A tyrosine on a helix of the Perlucin-like protein from Branchiostoma offers a broad aromatic ring and a hydroxyl group to the nanobody studied here. The effects on binding described below, and the structures behind them, are computed rather than measured.

Target sequence: MQTVSAATCPDGYMKYREVCYKAFDTYKTFSESAEICRSDGGTLAMPRDAGINAFLYSLTTTLGSNDDFWFGLHDQRQEGKWTWMDDTALGTGNYTAWAADQPNSYKGEEDCALLHTGWYDYPCQEKEGFFCQVIP

Starting nanobody: DVQLVESGGGLVQPGGSLRLSCAASGDISSFLLVGWYRQAPGKQRELVATIIGYSRPAYADSVKGRFTISRDNAKNTVYLQMNSLRPEDTAVYYCNAITHGGYGDFEDYWGQGTLVTVSS

Residues are numbered sequentially along each chain, not by an antibody scheme. That tyrosine is the target's Tyr57, and its helix also carries Asn53, Ala54, Phe55 and Ser58. The nanobody covers this helix, while its CDR2 reaches toward the target's Tyr16, Arg17 and Glu18, and its CDR3 meets the loops around Trp98 and Thr117. Every substitution is in the nanobody, and each step starts from the best design so far.

What does Y103W/D108T do in CDR3? Predicted affinity is essentially unchanged, so the starting design stays. Trp103 rests against the target's Ala100 just as Tyr103 does, with no new partner for its larger ring. Thr108 hydrogen-bonds to the target's Tyr57, which Asp108 simply lies against. Elsewhere, the binder's Leu33 leaves the target's Ser58, and its Asp105 loses a hydrogen bond to the Gly118 backbone, so gains and losses may cancel.

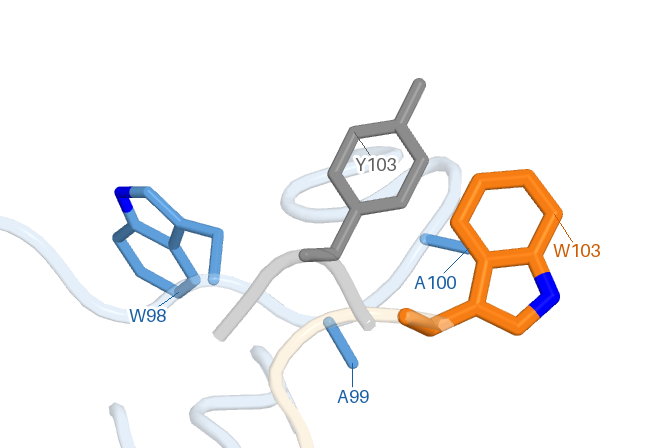
Y103W beside the target's Trp98, Ala99 and Ala100, with the old side chain in gray, the new one in orange and target residues in blue. Throughout, dashed lines are the polar contacts of just the one model drawn; the description keeps to bonds found in a majority of the models.

How does D108G fare alone? It is predicted to bind worse and is dropped. Asp108 lies against the target's Tyr57, and glycine has no side chain to put there. The variant has no reliable modelled pose, so lost contact and a floppier CDR3 are only possible explanations.

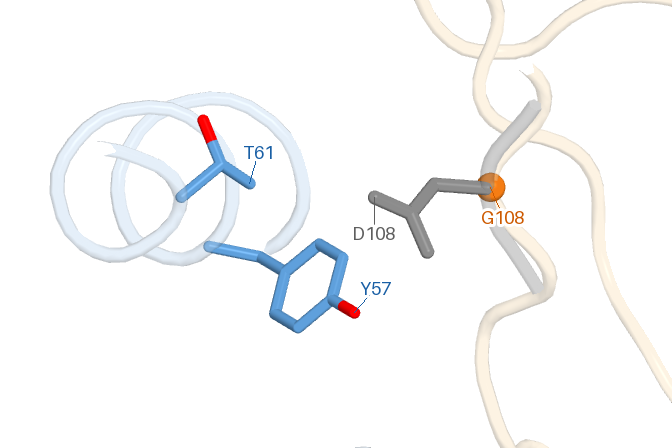
D108G near the target's Tyr57 and Thr61.

What happens with R56D/D108T? This pair is predicted to bind far more tightly and becomes the best design so far. In CDR2, Arg56 forms a salt bridge with the target's Glu18. Asp56 pairs with the target's Arg17 instead, and also lies against Tyr16 and hydrogen-bonds to it, while the binder's Ser55 gives up its bond to Arg17. Thr108 only grazes the target's Tyr57 and Thr61. A short acid that engages both Tyr16 and Arg17 seems the likelier source of the gain, though this step does not separate the two substitutions.

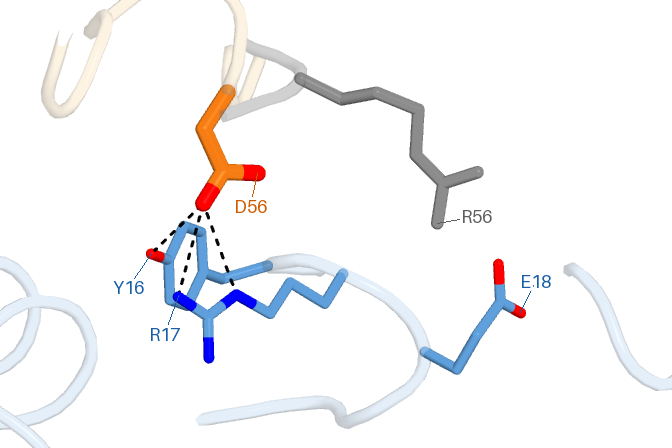
R56D with the target's Tyr16, Arg17 and Glu18.

Does D56G make a difference? Predicted affinity is lower, and Asp56 stays. Glycine keeps no stable hold on the target's Tyr16 or Arg17. The binder's Ser55 takes over at Tyr16 and its Ile52 reaches Gly51, but Leu33 and Ala58 lose touch with the target's Ala54 and Phe55. The aspartate appears to supply a useful charge pair and may also help seat the binder on the helix.

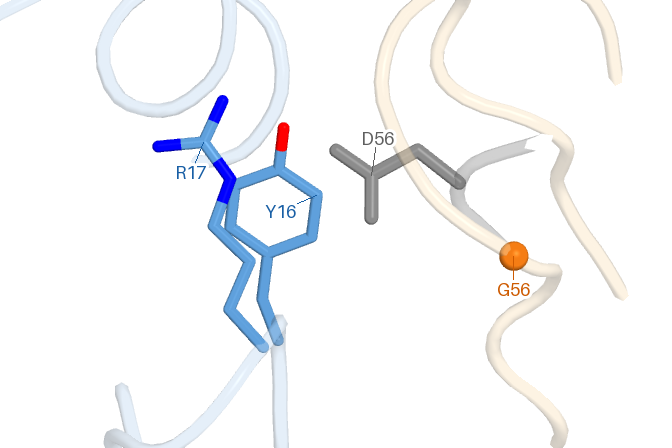
D56G beside the target's Tyr16 and Arg17.

Where does G104E/F106T leave the design? It scores below the best design so far and is set aside. In CDR3, Phe106 spans the target's Asn53, Ala54 and Tyr57. The smaller Thr106 touches Tyr57 and Thr117 and hydrogen-bonds to the Thr117 backbone, but no longer reaches Asn53 or Ala54. Glu104, like the glycine before it, only brushes the target. Reduced cover of the helix is a plausible cause, although an acid without a partner could also carry a cost.

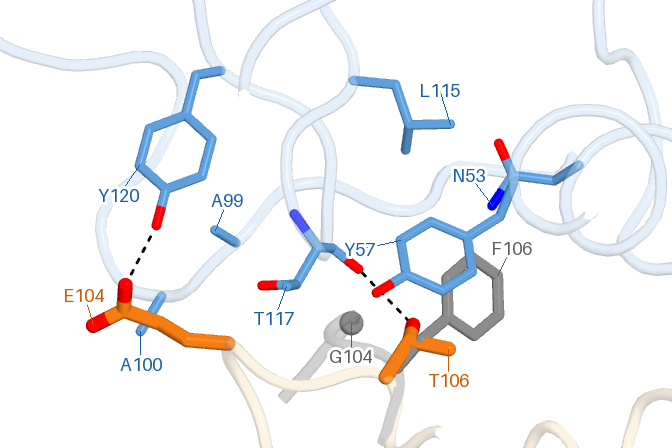
F106T and G104E with the target's Asn53, Tyr57, Ala99, Ala100, Leu115, Thr117 and Tyr120.

What is the effect of D105G? The variant is predicted to bind about as well, and it is not carried forward. Asp105 sits against the target's Thr117 and hydrogen-bonds to it and to the Gly118 backbone, whereas glycine scarcely meets either. The binder's Phe106 gains contact with Thr117, and its Ile52 with Gly51. These may compensate, or the aspartate's bonds may be worth little more than the bonds to water they replace.

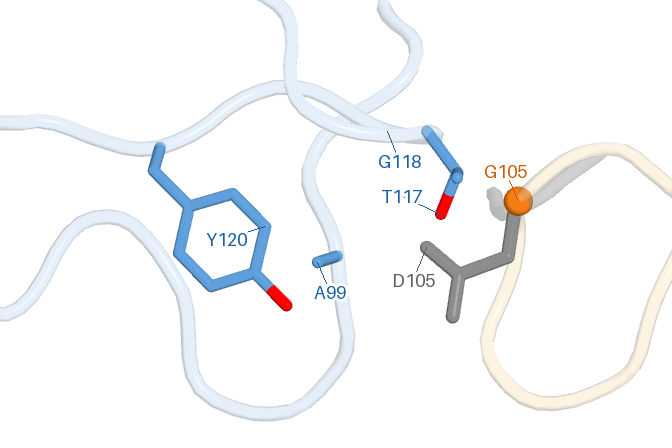
D105G near the target's Ala99, Thr117, Gly118 and Tyr120.

How does D105P/F106Y compare? It scores level with the best design so far, which remains in place. Pro105 touches the target's Thr117 but lacks the aspartate's hydrogen bonds. Tyr106 keeps a ring against Ala54 and Tyr57, retains the backbone pairing with Thr117, and adds hydrogen bonds to Asn53 and the Ala54 backbone. The site seems to accept either aromatic residue, though a gain at one position could be masking a loss at the other.

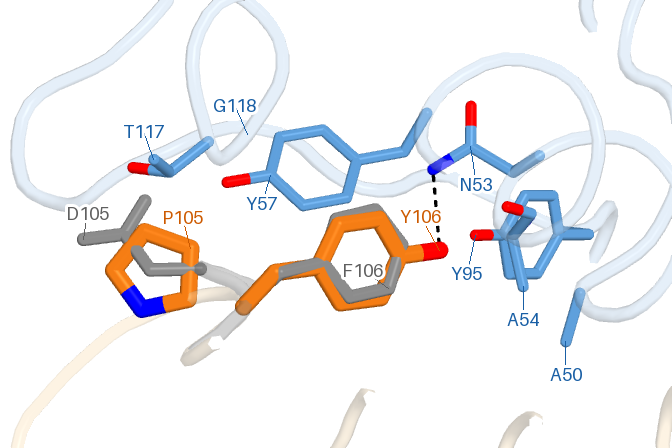
F106Y and D105P with the target's Ala50, Asn53, Ala54, Tyr57, Tyr95, Thr117 and Gly118.

What comes of I98T in CDR3? Predicted binding hardly moves, so Ile98 is retained. Isoleucine leans on the target's Tyr57 and Ser58, while threonine reaches only Tyr57. Both side chains are branched and uncharged, and threonine's methyl group may preserve the contact that matters.

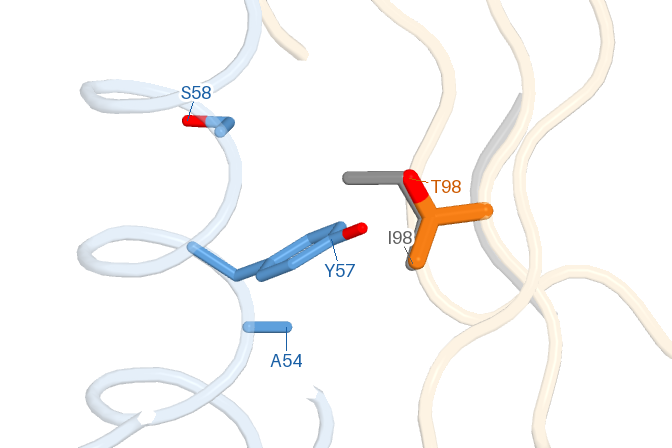
I98T beside the target's Ala54, Tyr57 and Ser58.

And I98D, at the same position? This variant is predicted to bind far worse and is discarded. No dependable pose emerges, so its contacts cannot be compared with those of Ile98. Since the similarly sized threonine is tolerated, charge is the likely problem: a carboxylate pressed against the target's Tyr57 and Ser58 would shed water without finding a positive partner.

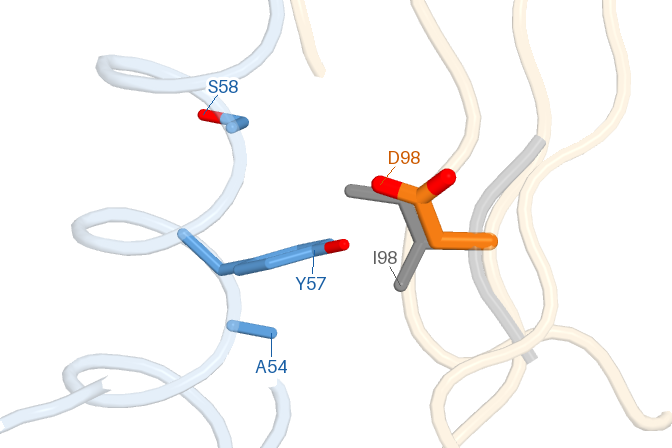
I98D, laid onto the earlier design's pose, with the target's Ala54, Tyr57 and Ser58.

What does G104N/D105E bring? Predicted affinity is higher, and both substitutions enter the best design so far. Where Gly104 only skims the target, Asn104 rests on Ala97 and hydrogen-bonds to the Trp98 backbone. Glu105, one carbon longer than aspartate, loses the bond to the target's Gly118 but keeps one to Thr117, touches Ala99 and forms a hydrogen bond with Tyr120. The binder's Ile52 also meets Gly51. Polar side chains of suitable reach seem to fit these loops, but neither substitution can be credited alone.

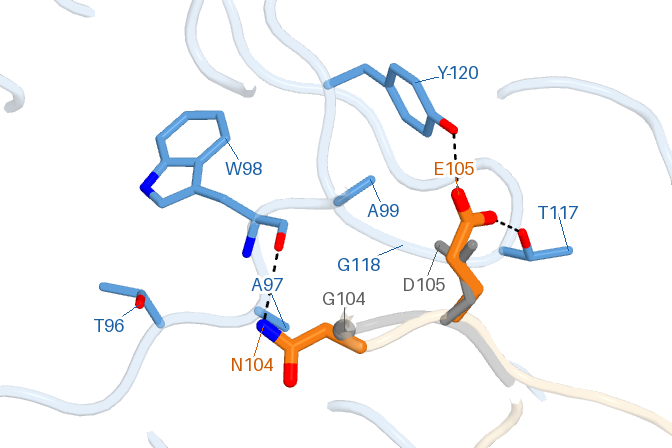
D105E and G104N with the target's Thr96, Ala97, Trp98, Ala99, Thr117, Gly118 and Tyr120.

How does Y103F/N104W turn out? It is predicted to bind more weakly and goes no further. Phe103 does not maintain the contact that Tyr103 makes with the target's Ala100. Trp104 still touches Ala97 but loses asparagine's hydrogen bond to the Trp98 backbone. Either loss could be responsible, and a contact gained between the binder's Ile52 and the target's Phe55 does not offset them.

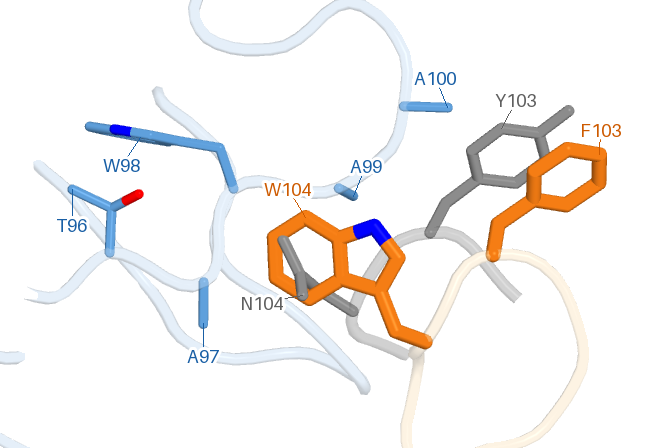
N104W and Y103F beside the target's Thr96, Ala97, Trp98, Ala99 and Ala100.

What follows from F106E? The variant scores far below the best design so far, so Phe106 stays. Glu106 keeps the backbone pairing with the target's Thr117, still touches Tyr57 and hydrogen-bonds to Asn53, but it loses Ala54. Trading a broad nonpolar ring for a charge probably suits this uncharged patch poorly. Tyr106 also bonds to Asn53 while keeping its ring, which suggests that the bond is no replacement for aromatic contact.

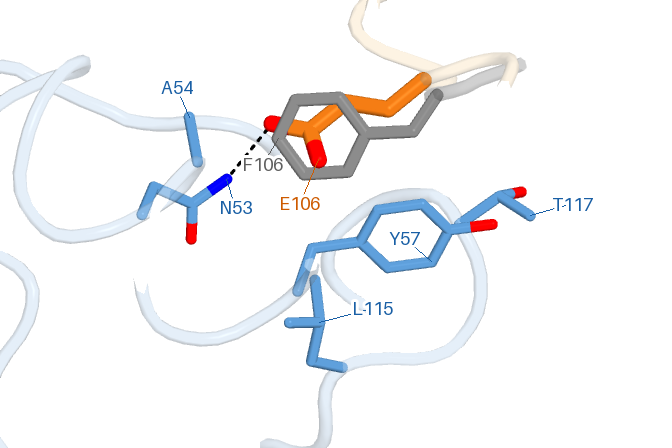
F106E with the target's Asn53, Ala54, Tyr57, Leu115 and Thr117.

What about N104Y/E105V? Predicted affinity is lower, and the pair is not kept. Tyr104 gives up asparagine's contacts with the target's Ala97 and Trp98 and merely brushes Thr117. Val105 touches Thr117, but its side chain can neither hydrogen-bond there nor reach Tyr120. The pair removes the polar links that came with Asn104 and Glu105, which probably explains the decline.

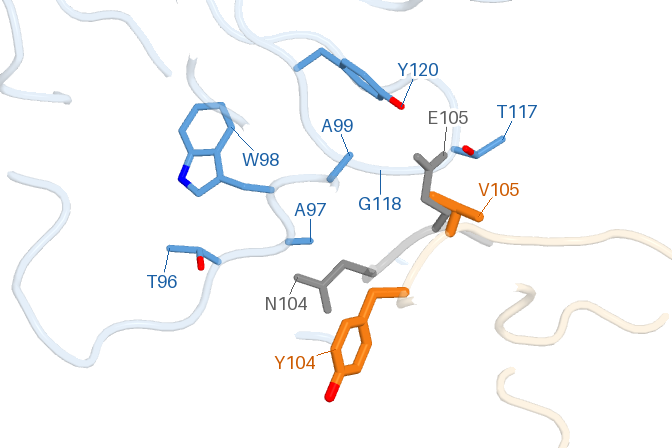
E105V and N104Y with the target's Thr96, Ala97, Trp98, Ala99, Thr117, Gly118 and Tyr120.

How does the design respond to L33Y/N104I? It is predicted to bind much more weakly, and both substitutions are dropped. In CDR1, Leu33 contacts the target's Ala54 and Ser58, whereas Tyr33 keeps only Ser58. Ile104 touches Ala97 without bonding to the Trp98 backbone. The target's Phe55 also loses the binder's Ala58 and gains its Ile52. The bulkier tyrosine may shift the binder on the helix, but its effect cannot be separated from the loss of Asn104.

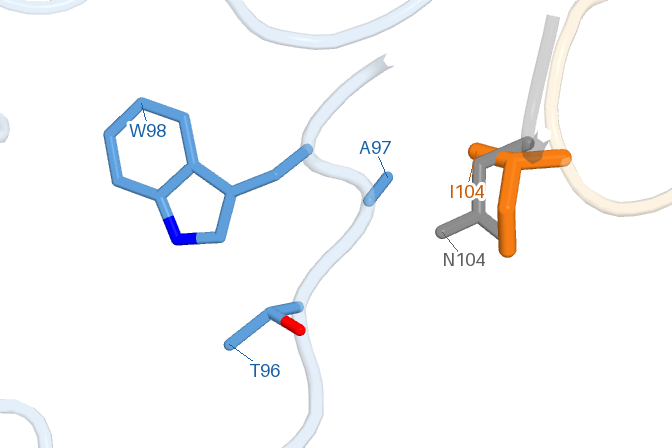
N104I beside the target's Thr96, Ala97 and Trp98.

What does I52V do in CDR2? The variant is predicted to bind better and becomes the best design so far. Ile52 touches the target's Tyr16 and Gly51, and Val52 keeps both while adding Phe55. Having one carbon fewer may let it settle more closely into this largely nonpolar spot. The added contact is unlikely to be the whole explanation, because Ile52 also reaches Phe55 in some lower-scoring variants.

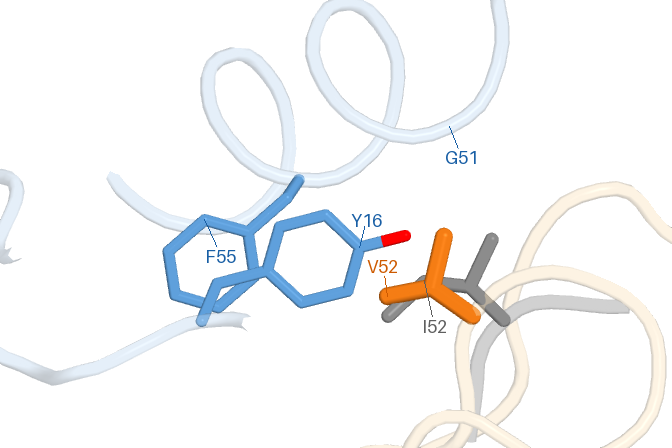
I52V with the target's Tyr16, Gly51 and Phe55.

The best design overall carries I52V/R56D/G104N/D105E/D108T. It is predicted to bind far better than the starting nanobody, and its interface is modelled with confidence.

Final nanobody: DVQLVESGGGLVQPGGSLRLSCAASGDISSFLLVGWYRQAPGKQRELVATIVGYSDPAYADSVKGRFTISRDNAKNTVYLQMNSLRPEDTAVYYCNAITHGGYNEFETYWGQGTLVTVSS

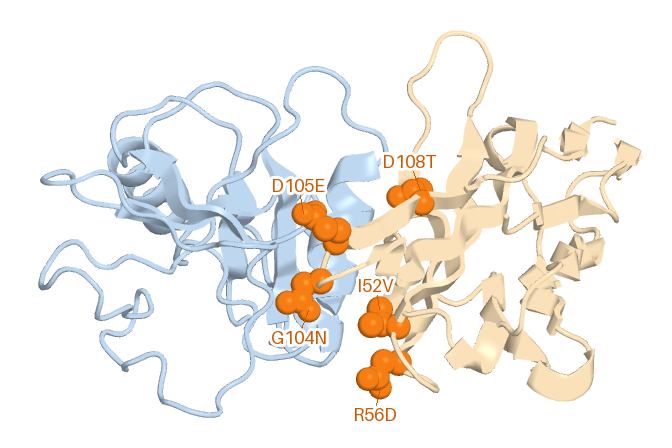
The whole final complex, with the target in pale blue, the binder in pale orange and the side chains that differ from the start as orange spheres.

The predictions favor a binder that covers the target's Tyr57 helix with largely nonpolar side chains and places polar ones around it. On the helix, that means an aromatic ring at binder position 106, an uncharged branched residue at 98 and a compact valine at 52. Leu33 stays against the target's Ala54 and Ser58, and Thr108 hydrogen-bonds to Tyr57 in the final model. The framework residues Tyr37, Arg45, Leu47 and Trp110 also make contact, but no step tests them.

At the edges, the predictions favor aspartate at binder position 56, facing the target's Tyr16 and Arg17, and the pair Asn104 and Glu105, bonding to the target's Trp98 backbone, Thr117 and Tyr120. They argue most strongly against an acid at binder position 98 or 106, and also against glycine at 56 or 108. Large hydrophobic residues at 104 and tyrosine at 33 look unfavorable too, though they appear only alongside other substitutions.